# A nanobody against a tautomerase cis-CaaD-like protein

The target is a tautomerase cis-CaaD-like domain-containing protein from leotiomyceta, possibly a single domain of it.

Target sequence: MPSSELYRVLKLKLRLAMQDPDMPGPRYHTIIFVETEVKGPGSGVKHQVTGDIVNGMQYESIPYHISDQWEDLAFEEIIGYTKVSTYPTEWDSLLGDLLPPPKQKAFNIKTMKTEPVKSWDPLTFYKPGEPRQPLIKCTEWVEQQAIPSLIGQGLVQSENQPS

Starting nanobody sequence: EVQLVESGGGLVQPGGSLRLSCAASGFTLSDYRMAWYRQAPGKGRELVAGILTSYTTVYADSVKGRFTISRDNAKNTLYLQMNSLRPEDTAVYYCAAKRSTEGETSTPPHWGQGTLVTVSS

This is the structural model for those sequences.
């Protein structure tokens, strides 16, 4: 059996500069961090979606150090481990093929506001008090799509090889 | 009531060592991200070292290889081992704790009172 070196995988939530206008309660920018330590302790790669729900979001992975945004870090959790031998290539392939959060808001000329869209064809908006479809941003993409897909494909595994 | 109390500061010669301690009460250390900050006279407070609930550690570039942060969750205590001290390490050192649990609202960090470290020949 080949020797398997592992990287730790963390879910990080970073405080936003401004309150989210579309969602109740505290909102965070949520990322997946793979601790490769190539540049020393706390270094690795963040895997995220960026952009907005007016234009649609995009997947990216870029170098990251936990100290870069230490003051904004609100939450951190180990979600598992990943094999060095399949990282980052299989990660970027899997996550890059997921549908990122799409366009979900458009300008409503009747209200002169950018609002959640009910239907794109024809373009329609919700009436006051009408139940809305849940919006999907970085947190939902990470927690509902990315992490389950990584676990389901065996790219993230629980610690069962101590040390 | 959350309290953080630093100790271990003092006067030391360049090249010397000190070990700072931060005793925590009123919370479970394992739920908190912990850090040491320092503030030299006339300067802003800066991060020296941090340790996540996962035990991942980070260090300011100026202290890498010389300082070691650690935590003892059983004793509810955070430590900073400071070796090869230099005059520019002279500062008041502060312990900070910030809750890191899912669903946590944005709560300000808890701070200790600080402990003075003076590095002078």
């Amino acid at each position: 059996m080949p020797s398997s070196e592992l990287y730790r995988v963390l879910k990080l939530k970073l405080r936003l500069a401004m309150q989210d206008p579309d969602m109740p309660g505290p909102r965070y920018h949520t990322i997946i961090f793979v601790e490769t330590e190539v540049k020393g302790p706390g270094s690795g790669v963040k895997h995220q979606v960026t952009g907005d729900i007016v234009n649609g979001m995009q997947y990216e992975s870029i170098p990251y150090h936990i100290s870069d945004q230490w003051e904004d870090l609100a939450f951190e959790e180990i979600i598992g481990y990943t094999k060095v031998s399949t990282y980052p290539t299989e990660w970027d392939s899997l996550l890059g093929d997921l549908l990122p959060p799409p366009k979900q808001k458009a300008f409503n000329i009747k209200t002169m506001k950018t609002e959640p869209v009910k239907s794109w064809d024809p373009l329609t908006f919700y009436k006051p008090g009408e139940p809305r479809q849940p919006l999907i941003k970085c947190t939902e993409w990470v927690e509902q799509q990315a992490i389950p897909s990584l676990i389901g494909q065996g790219l993230v595994q629980s610690e069962n090889q101590p040390s | 009531e959350v309290q953080l109390v630093e100790s271990g500061g003092g006067l030391v010669q360049p090249g010397g060592s000190l070990r700072l301690s931060c005793a925590a009460s009123g919370f479970t250390l394992s739920d908190y991200r912990m850090a040491w900050y320092r503030q030299a006279p006339g300067k802003g407070r800066e991060l020296v070292a941090g340790i996540l609930t996962s035990y991942t550690t980070v260090y300011a570039d100026s202290v890498k290889g010389r300082f070691t942060i650690s935590r003892d969750n059983a004793k509810n205590t955070l430590y900073l081992q400071m070796n090869s001290l230099r005059p520019e390490d002279t500062a008041v050192y502060y312990c900070a704790a910030k809750r890191s649990t899912e669903g946590e609202t944005s709560t300000p960090p808890h701070w200790g009172q600080g402990t003075l470290v003076t590095v002078s020949s």

The site includes a helical stretch of the target carrying Ile66, Ser67, Trp70 and Glu71, the loop residue Leu73, and a strand carrying Ala74, Phe75, Glu76 and Ile78. The target's Arg8, Lys13 and Glu35 add further charged groups.

In the starting complex, the binder's Arg33 and Ala35 (CDR1), Tyr37 and Leu47 (framework), and Leu52 and Val58 (CDR2) gather around target Trp70. CDR2 also reaches target Arg8, Glu35 and Glu76, while CDR3 meets Lys13, Arg15, Phe75 and Glu76. Residues are numbered sequentially along each chain, without an antibody numbering scheme.

All structures and binding effects here are model predictions, and experiments might show something different. Each mutant is compared with the baseline, the best design up to that point.

## 1. S54G

Replacing Ser54 in the binder's CDR2 with glycine is predicted to diminish binding. The serine packs against target Ile78, and its backbone hydrogen-bonds to target Arg8. Glycine keeps no steady contact, although its backbone could in principle make the same bond. Removing the side chain probably costs packing and also loosens the loop. Ser54 stays.

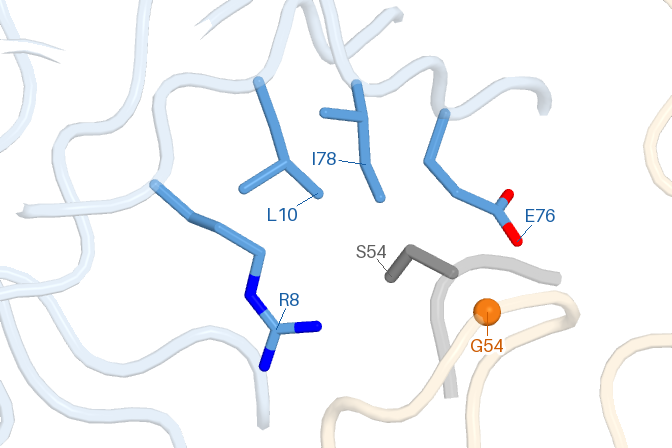
S54G is shown with target Arg8, Leu10, Glu76 and Ile78, with the old side chain in gray, the new one in orange and target residues in blue. Throughout, dashed lines are the polar contacts of just the one model drawn; the text goes by what most predictions agree on, which may be fewer bonds.

## 2. V58L

With leucine in place of Val58 in CDR2, predicted binding is reduced. Valine lies against target His65, Ile66, Ser67 and Trp70, whereas the mutant cannot be placed reliably on the target. Both side chains are hydrophobic, so the likely difficulty is shape: leucine reaches farther and may crowd the helix. The baseline keeps valine.

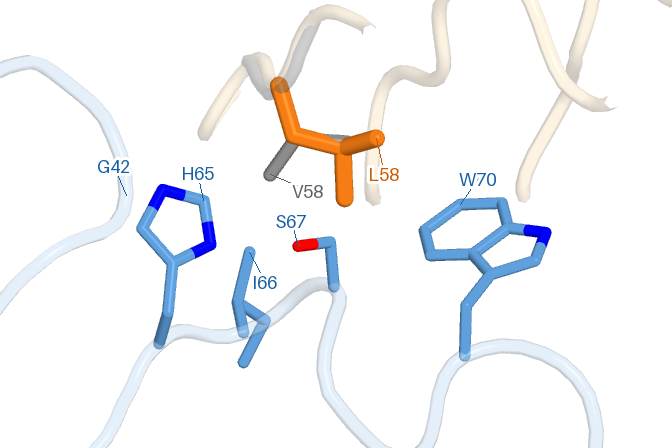
V58L is shown with target Gly42, His65, Ile66, Ser67 and Trp70.

## 3. A35L

Changing Ala35 in CDR1 to leucine is predicted to diminish binding sharply. The alanine methyl group rests against target Trp70, and with leucine no dependable binding arrangement emerges. A small residue can help form a pocket simply by leaving room, and leucine plausibly occupies space the indole ring needs. The substitution is dropped.

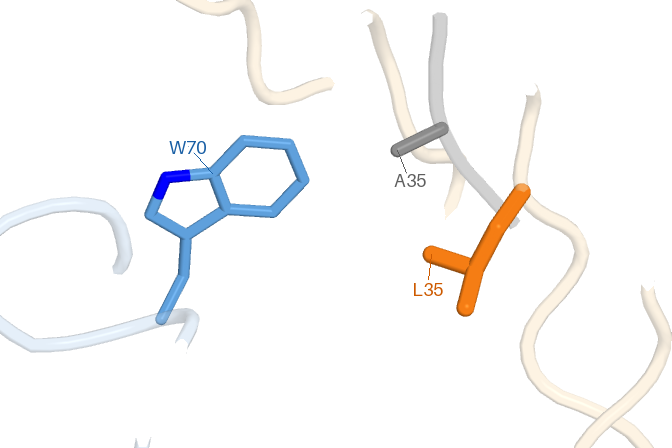
A35L is shown beside target Trp70.

## 4. T53V

Predicted binding is improved when Thr53 in CDR2 becomes valine. Threonine hydrogen-bonds to target Glu76 through both backbone and side chain. Valine keeps the backbone bond and packs against the glutamate. Nearby, binder Ser54 gains backbone and side-chain hydrogen bonds to Glu76, while binder Ser100 loses its bond to that residue.

Valine has nearly the shape of threonine, with a methyl replacing the hydroxyl. It may therefore preserve the local fit while letting the glutamate pair with Ser54. T53V becomes the baseline.

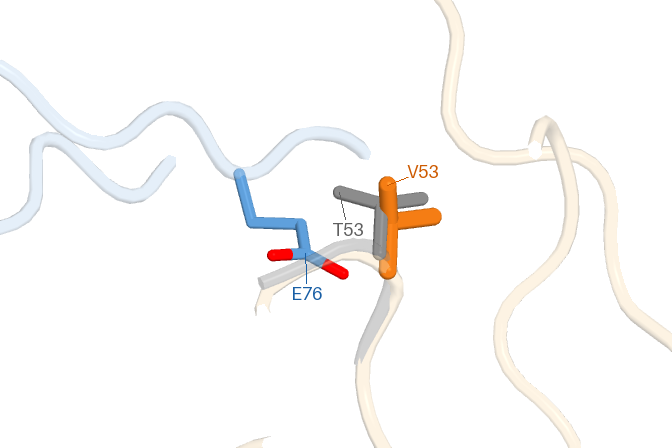
T53V is shown beside target Glu76.

## 5. G50D

Aspartate at Gly50 in CDR2 greatly reduces predicted binding. The glycine only grazes target Trp70, and the mutant has no well-defined position on the target. A glycine with little contact can look like a vacancy, but the absence of a side chain may be what lets the tryptophan approach. Gly50 is retained.

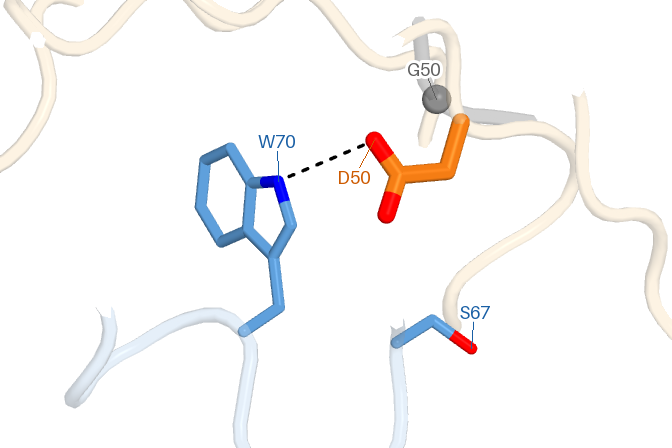
G50D is shown with target Ser67 and Trp70.

## 6. G50R

Arginine at the same binder position is predicted to diminish binding severely. Although arginine can stack on aromatic rings, glycine's light touch on target Trp70 gives way here to a complex too uncertain to interpret. Since opposite charges fare alike, the likely cause is lack of room or the cost of burying any charge. The baseline remains T53V.

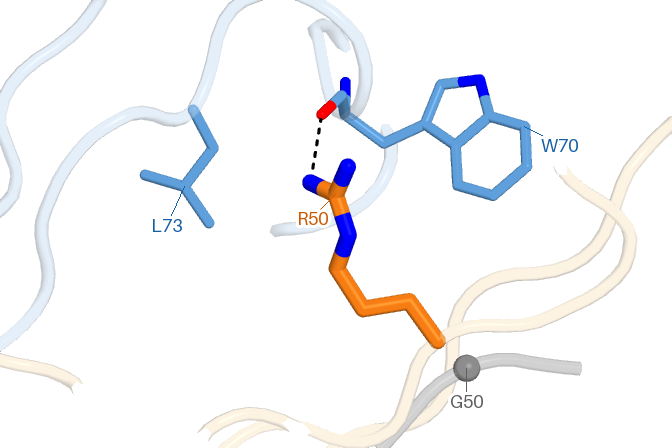
G50R is shown with target Trp70 and Leu73.

## 7. I51W

When Ile51 in CDR2 becomes tryptophan, predicted binding falls steeply. Isoleucine has only marginal contact with target Trp70, and the mutant yields no trustworthy complex, so direct contacts do not explain the loss. In nanobodies this residue usually points into the core, where a change of shape could disturb the support for CDR2. Isoleucine stays.

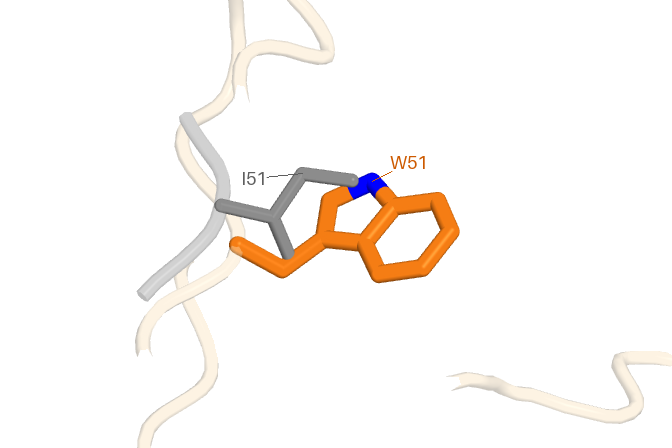
I51W is shown, with no target residue close enough to be drawn.

## 8. R99Q

Substituting glutamine for Arg99 in CDR3 leaves predicted binding essentially unchanged. Either residue merely brushes target Ala74. The positive charge thus appears to contribute little to this interface, and with nothing gained, the baseline keeps arginine.

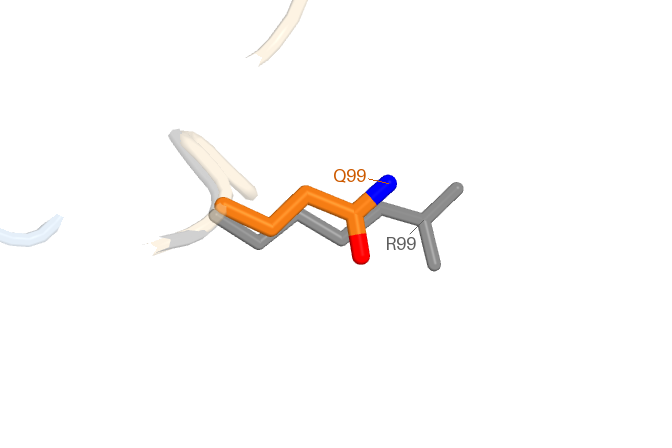
R99Q is shown, with no target residue near enough to include.

## 9. S54F

Phenylalanine in place of Ser54 in CDR2 is predicted to diminish binding. It keeps the backbone bond to target Arg8 and lies against target Glu76, Glu77 and Ile78, but gives up serine's hydrogen bonds to Glu76. Binder Val53 also stops packing against that glutamate.

Target Glu76 finds other partners, a salt bridge with binder Arg33 and a hydrogen bond with binder Ser100, which apparently do not compensate. Together with S54G, this suggests that the position suits a small polar side chain. Ser54 is kept.

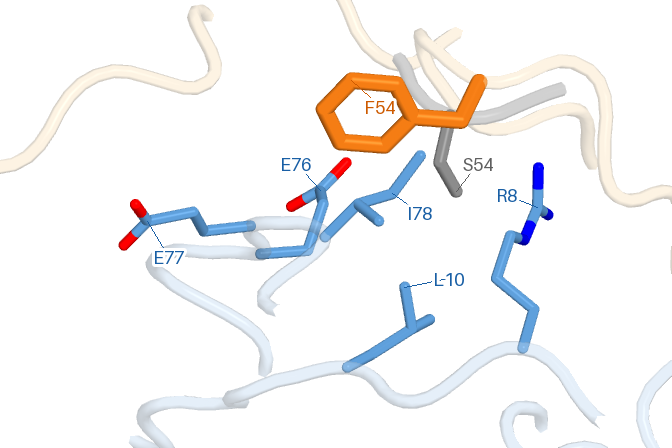
S54F is shown with target Arg8, Leu10, Glu76, Glu77 and Ile78.

## 10. I51Y

Predicted binding is strongly reduced by tyrosine at binder position 51. The original isoleucine scarcely meets target Trp70, and the mutant's placement is unresolved. Tyrosine, like tryptophan, replaces a branched aliphatic group with a flat ring, which may upset packing within the nanobody. The baseline does not change.

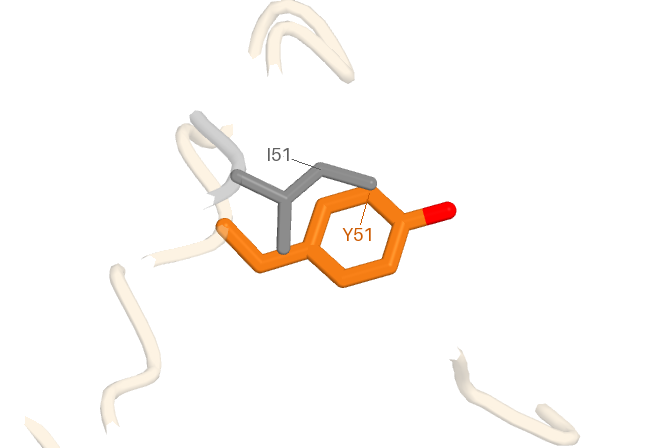
I51Y is shown, with no target residue within drawing range.

## 11. L52I

Exchanging Leu52 in CDR2 for its isomer isoleucine reduces predicted binding. Both pack against target Ile66, Trp70 and Glu76, so the differences lie with their neighbors. Binder Ala35 loses its packing with Trp70, and binder Ser54 loses its hydrogen bonds to Glu76. In return, the binder gains a salt bridge from Arg33 to target Glu76, along with packing of Ser54 against target Arg8 and of Ser100 against Glu76.

Moving the branch point toward the backbone seems to shift the surrounding interface into a less favorable arrangement. Leucine is retained.

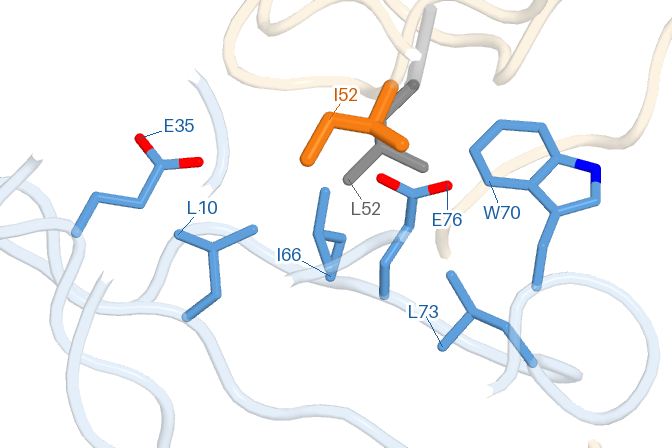
L52I is shown with target Leu10, Glu35, Ile66, Trp70, Leu73 and Glu76.

## 12. V53N

Turning Val53 in CDR2 into asparagine causes a large drop in predicted binding. Valine provides packing and a backbone hydrogen bond to target Glu76, while the asparagine mutant settles into no convincing complex. Threonine and valine both branch at the beta carbon and asparagine does not, so that shape may matter more here than a side chain's ability to hydrogen-bond. Val53 stays.

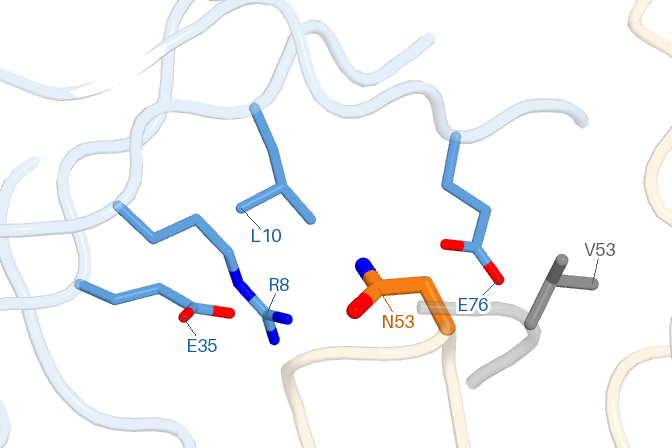
V53N is laid onto the earlier design's pose, with target Arg8, Leu10, Glu35 and Glu76.

## 13. E104P

Proline in place of Glu104 in CDR3 is predicted to boost binding. The glutamate only skims target Tyr28, and proline makes similarly faint contact with target Pro26 and Tyr28.

More happens elsewhere. Binder Ser100 gains backbone-to-backbone and side-chain hydrogen bonds with target Glu76. Binder Arg33 gains a bond to the backbone of target Trp70 but loses packing with Leu73. Binder Lys98 is no longer close to the like charge of target Arg15, and binder Glu102 loses packing with target Phe75.

Proline restricts the backbone and may favor a CDR3 conformation that fits the target strand, though removing a negative charge could also contribute. The baseline is now T53V/E104P.

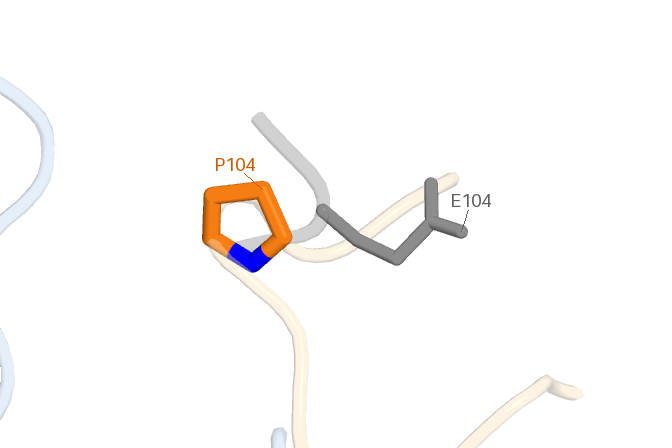
E104P is shown with the old binder laid onto the new pose and no target residue close enough to be drawn.

## 14. I51L

Leucine at Ile51 in CDR2 is predicted to diminish binding greatly. Isoleucine's slight contact with target Trp70 offers little explanation, and the mutant has no reliable docked arrangement. Leucine matches isoleucine in size and is similarly hydrophobic, so bulk alone cannot account for the results at this position. The nanobody probably depends on isoleucine's particular shape to position CDR2, and the baseline keeps it.

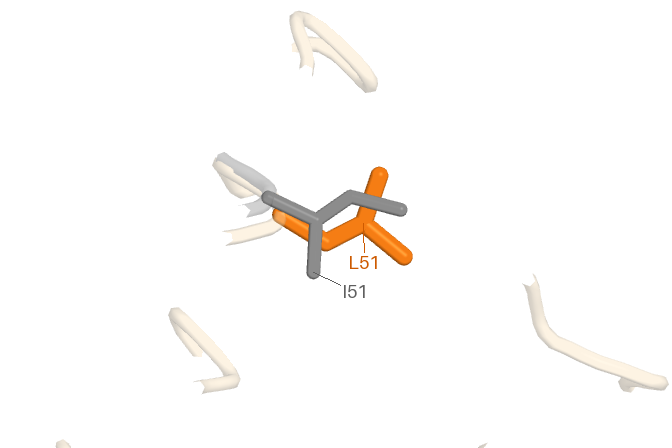
I51L is shown, with no target residue near enough to appear.

## 15. S100N

Changing Ser100 in CDR3 to asparagine improves predicted binding. Serine packs against target Glu76 and bonds to it through both backbone and side chain. Asparagine instead packs against target Phe75 and hydrogen-bonds to the backbone of Glu76.

Binder Arg33 regains packing with target Leu73 and trades its bond to the Trp70 backbone for one to the Ala74 backbone. Binder Ser54 adds a hydrogen bond to target Arg8. Meanwhile, binder Tyr37 loses its bond to target Trp70, and binder Thr105 its packing with target Pro26.

An amide is well suited to pairing with an exposed strand backbone, which may explain the gain, although several contacts change together. T53V/S100N/E104P becomes the baseline.

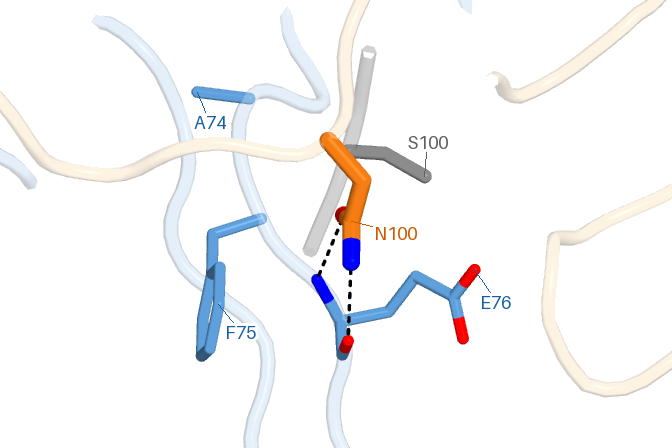
S100N is shown with target Ala74, Phe75 and Glu76.

## 16. K98R

Predicted binding stays about the same when Lys98 in CDR3 becomes arginine. Lysine lightly touches target Glu71 and Leu73. Arginine forms a salt bridge with Glu71, and binder Tyr37 recovers its hydrogen bond to target Trp70, but the arginine also comes close to positively charged target Arg15. Attraction and repulsion may roughly cancel. The substitution is not carried forward.

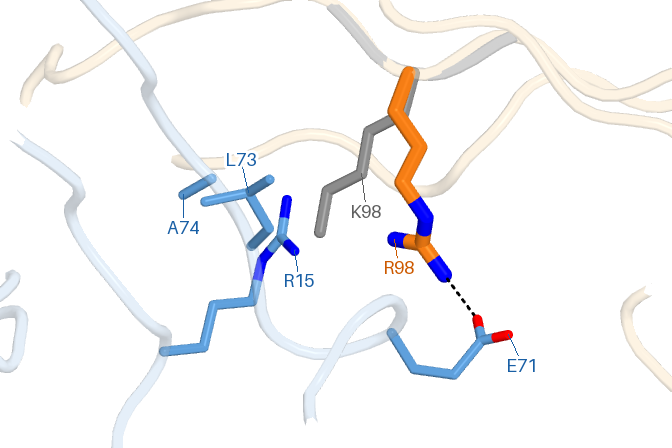
K98R is shown with target Arg15, Glu71, Leu73 and Ala74.

## The final design and what the target wants

The best design is T53V/S100N/E104P. Its predicted binding is much stronger than that of the starting nanobody, and its interface is modelled with confidence.

Final sequence: EVQLVESGGGLVQPGGSLRLSCAASGFTLSDYRMAWYRQAPGKGRELVAGILVSYTTVYADSVKGRFTISRDNAKNTLYLQMNSLRPEDTAVYYCAAKRNTEGPTSTPPHWGQGTLVTVSS

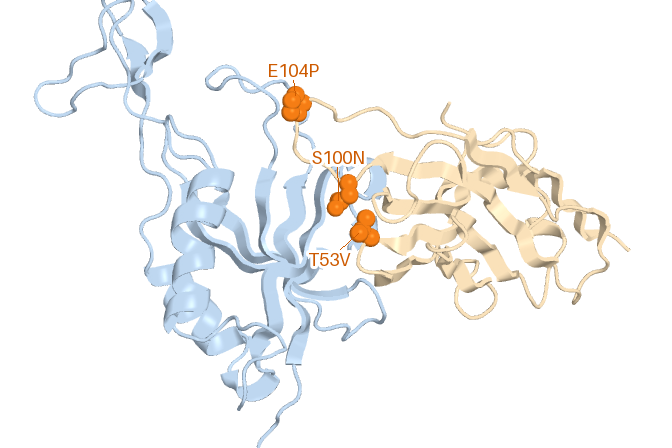
The whole final complex is shown with the target in pale blue, the binder in pale orange and the side chains of T53V/S100N/E104P as orange spheres.

The predictions favor a closely fitted pocket for target Trp70, lined by the binder's Arg33, Ala35, Leu47, Leu52 and Val58, with binder Tyr37 bonding to neighboring target Glu71. Within the binder, they favor alanine at 35 and glycine at 50, apparently to leave room, and the original branching of Ile51, Leu52 and Val58.

Along the target strand, the predictions favor compact side chains and hydrogen bonds, often involving backbone atoms. Binder position 53 suits a beta-branched hydrophobic residue against target Glu76, and position 54 a small hydroxyl group that can reach target Arg8 and Glu76. Binder Thr56 bonds to target Arg8 and Glu35. In CDR3, an amide at 100 and proline at 104 are preferred, the proline resting against target Pro26 in the final model. Binder Thr101 pairs with the backbone of target Ala74, and binder Glu102 forms a salt bridge with target Lys13, though neither position is tested by substitution.

The predictions argue against adding bulk or charge at the small residues beside target Trp70, replacing binder Ile51, placing asparagine at 53, or placing glycine or phenylalanine at 54. Even exchanges among valine, leucine and isoleucine deserve caution around this pocket.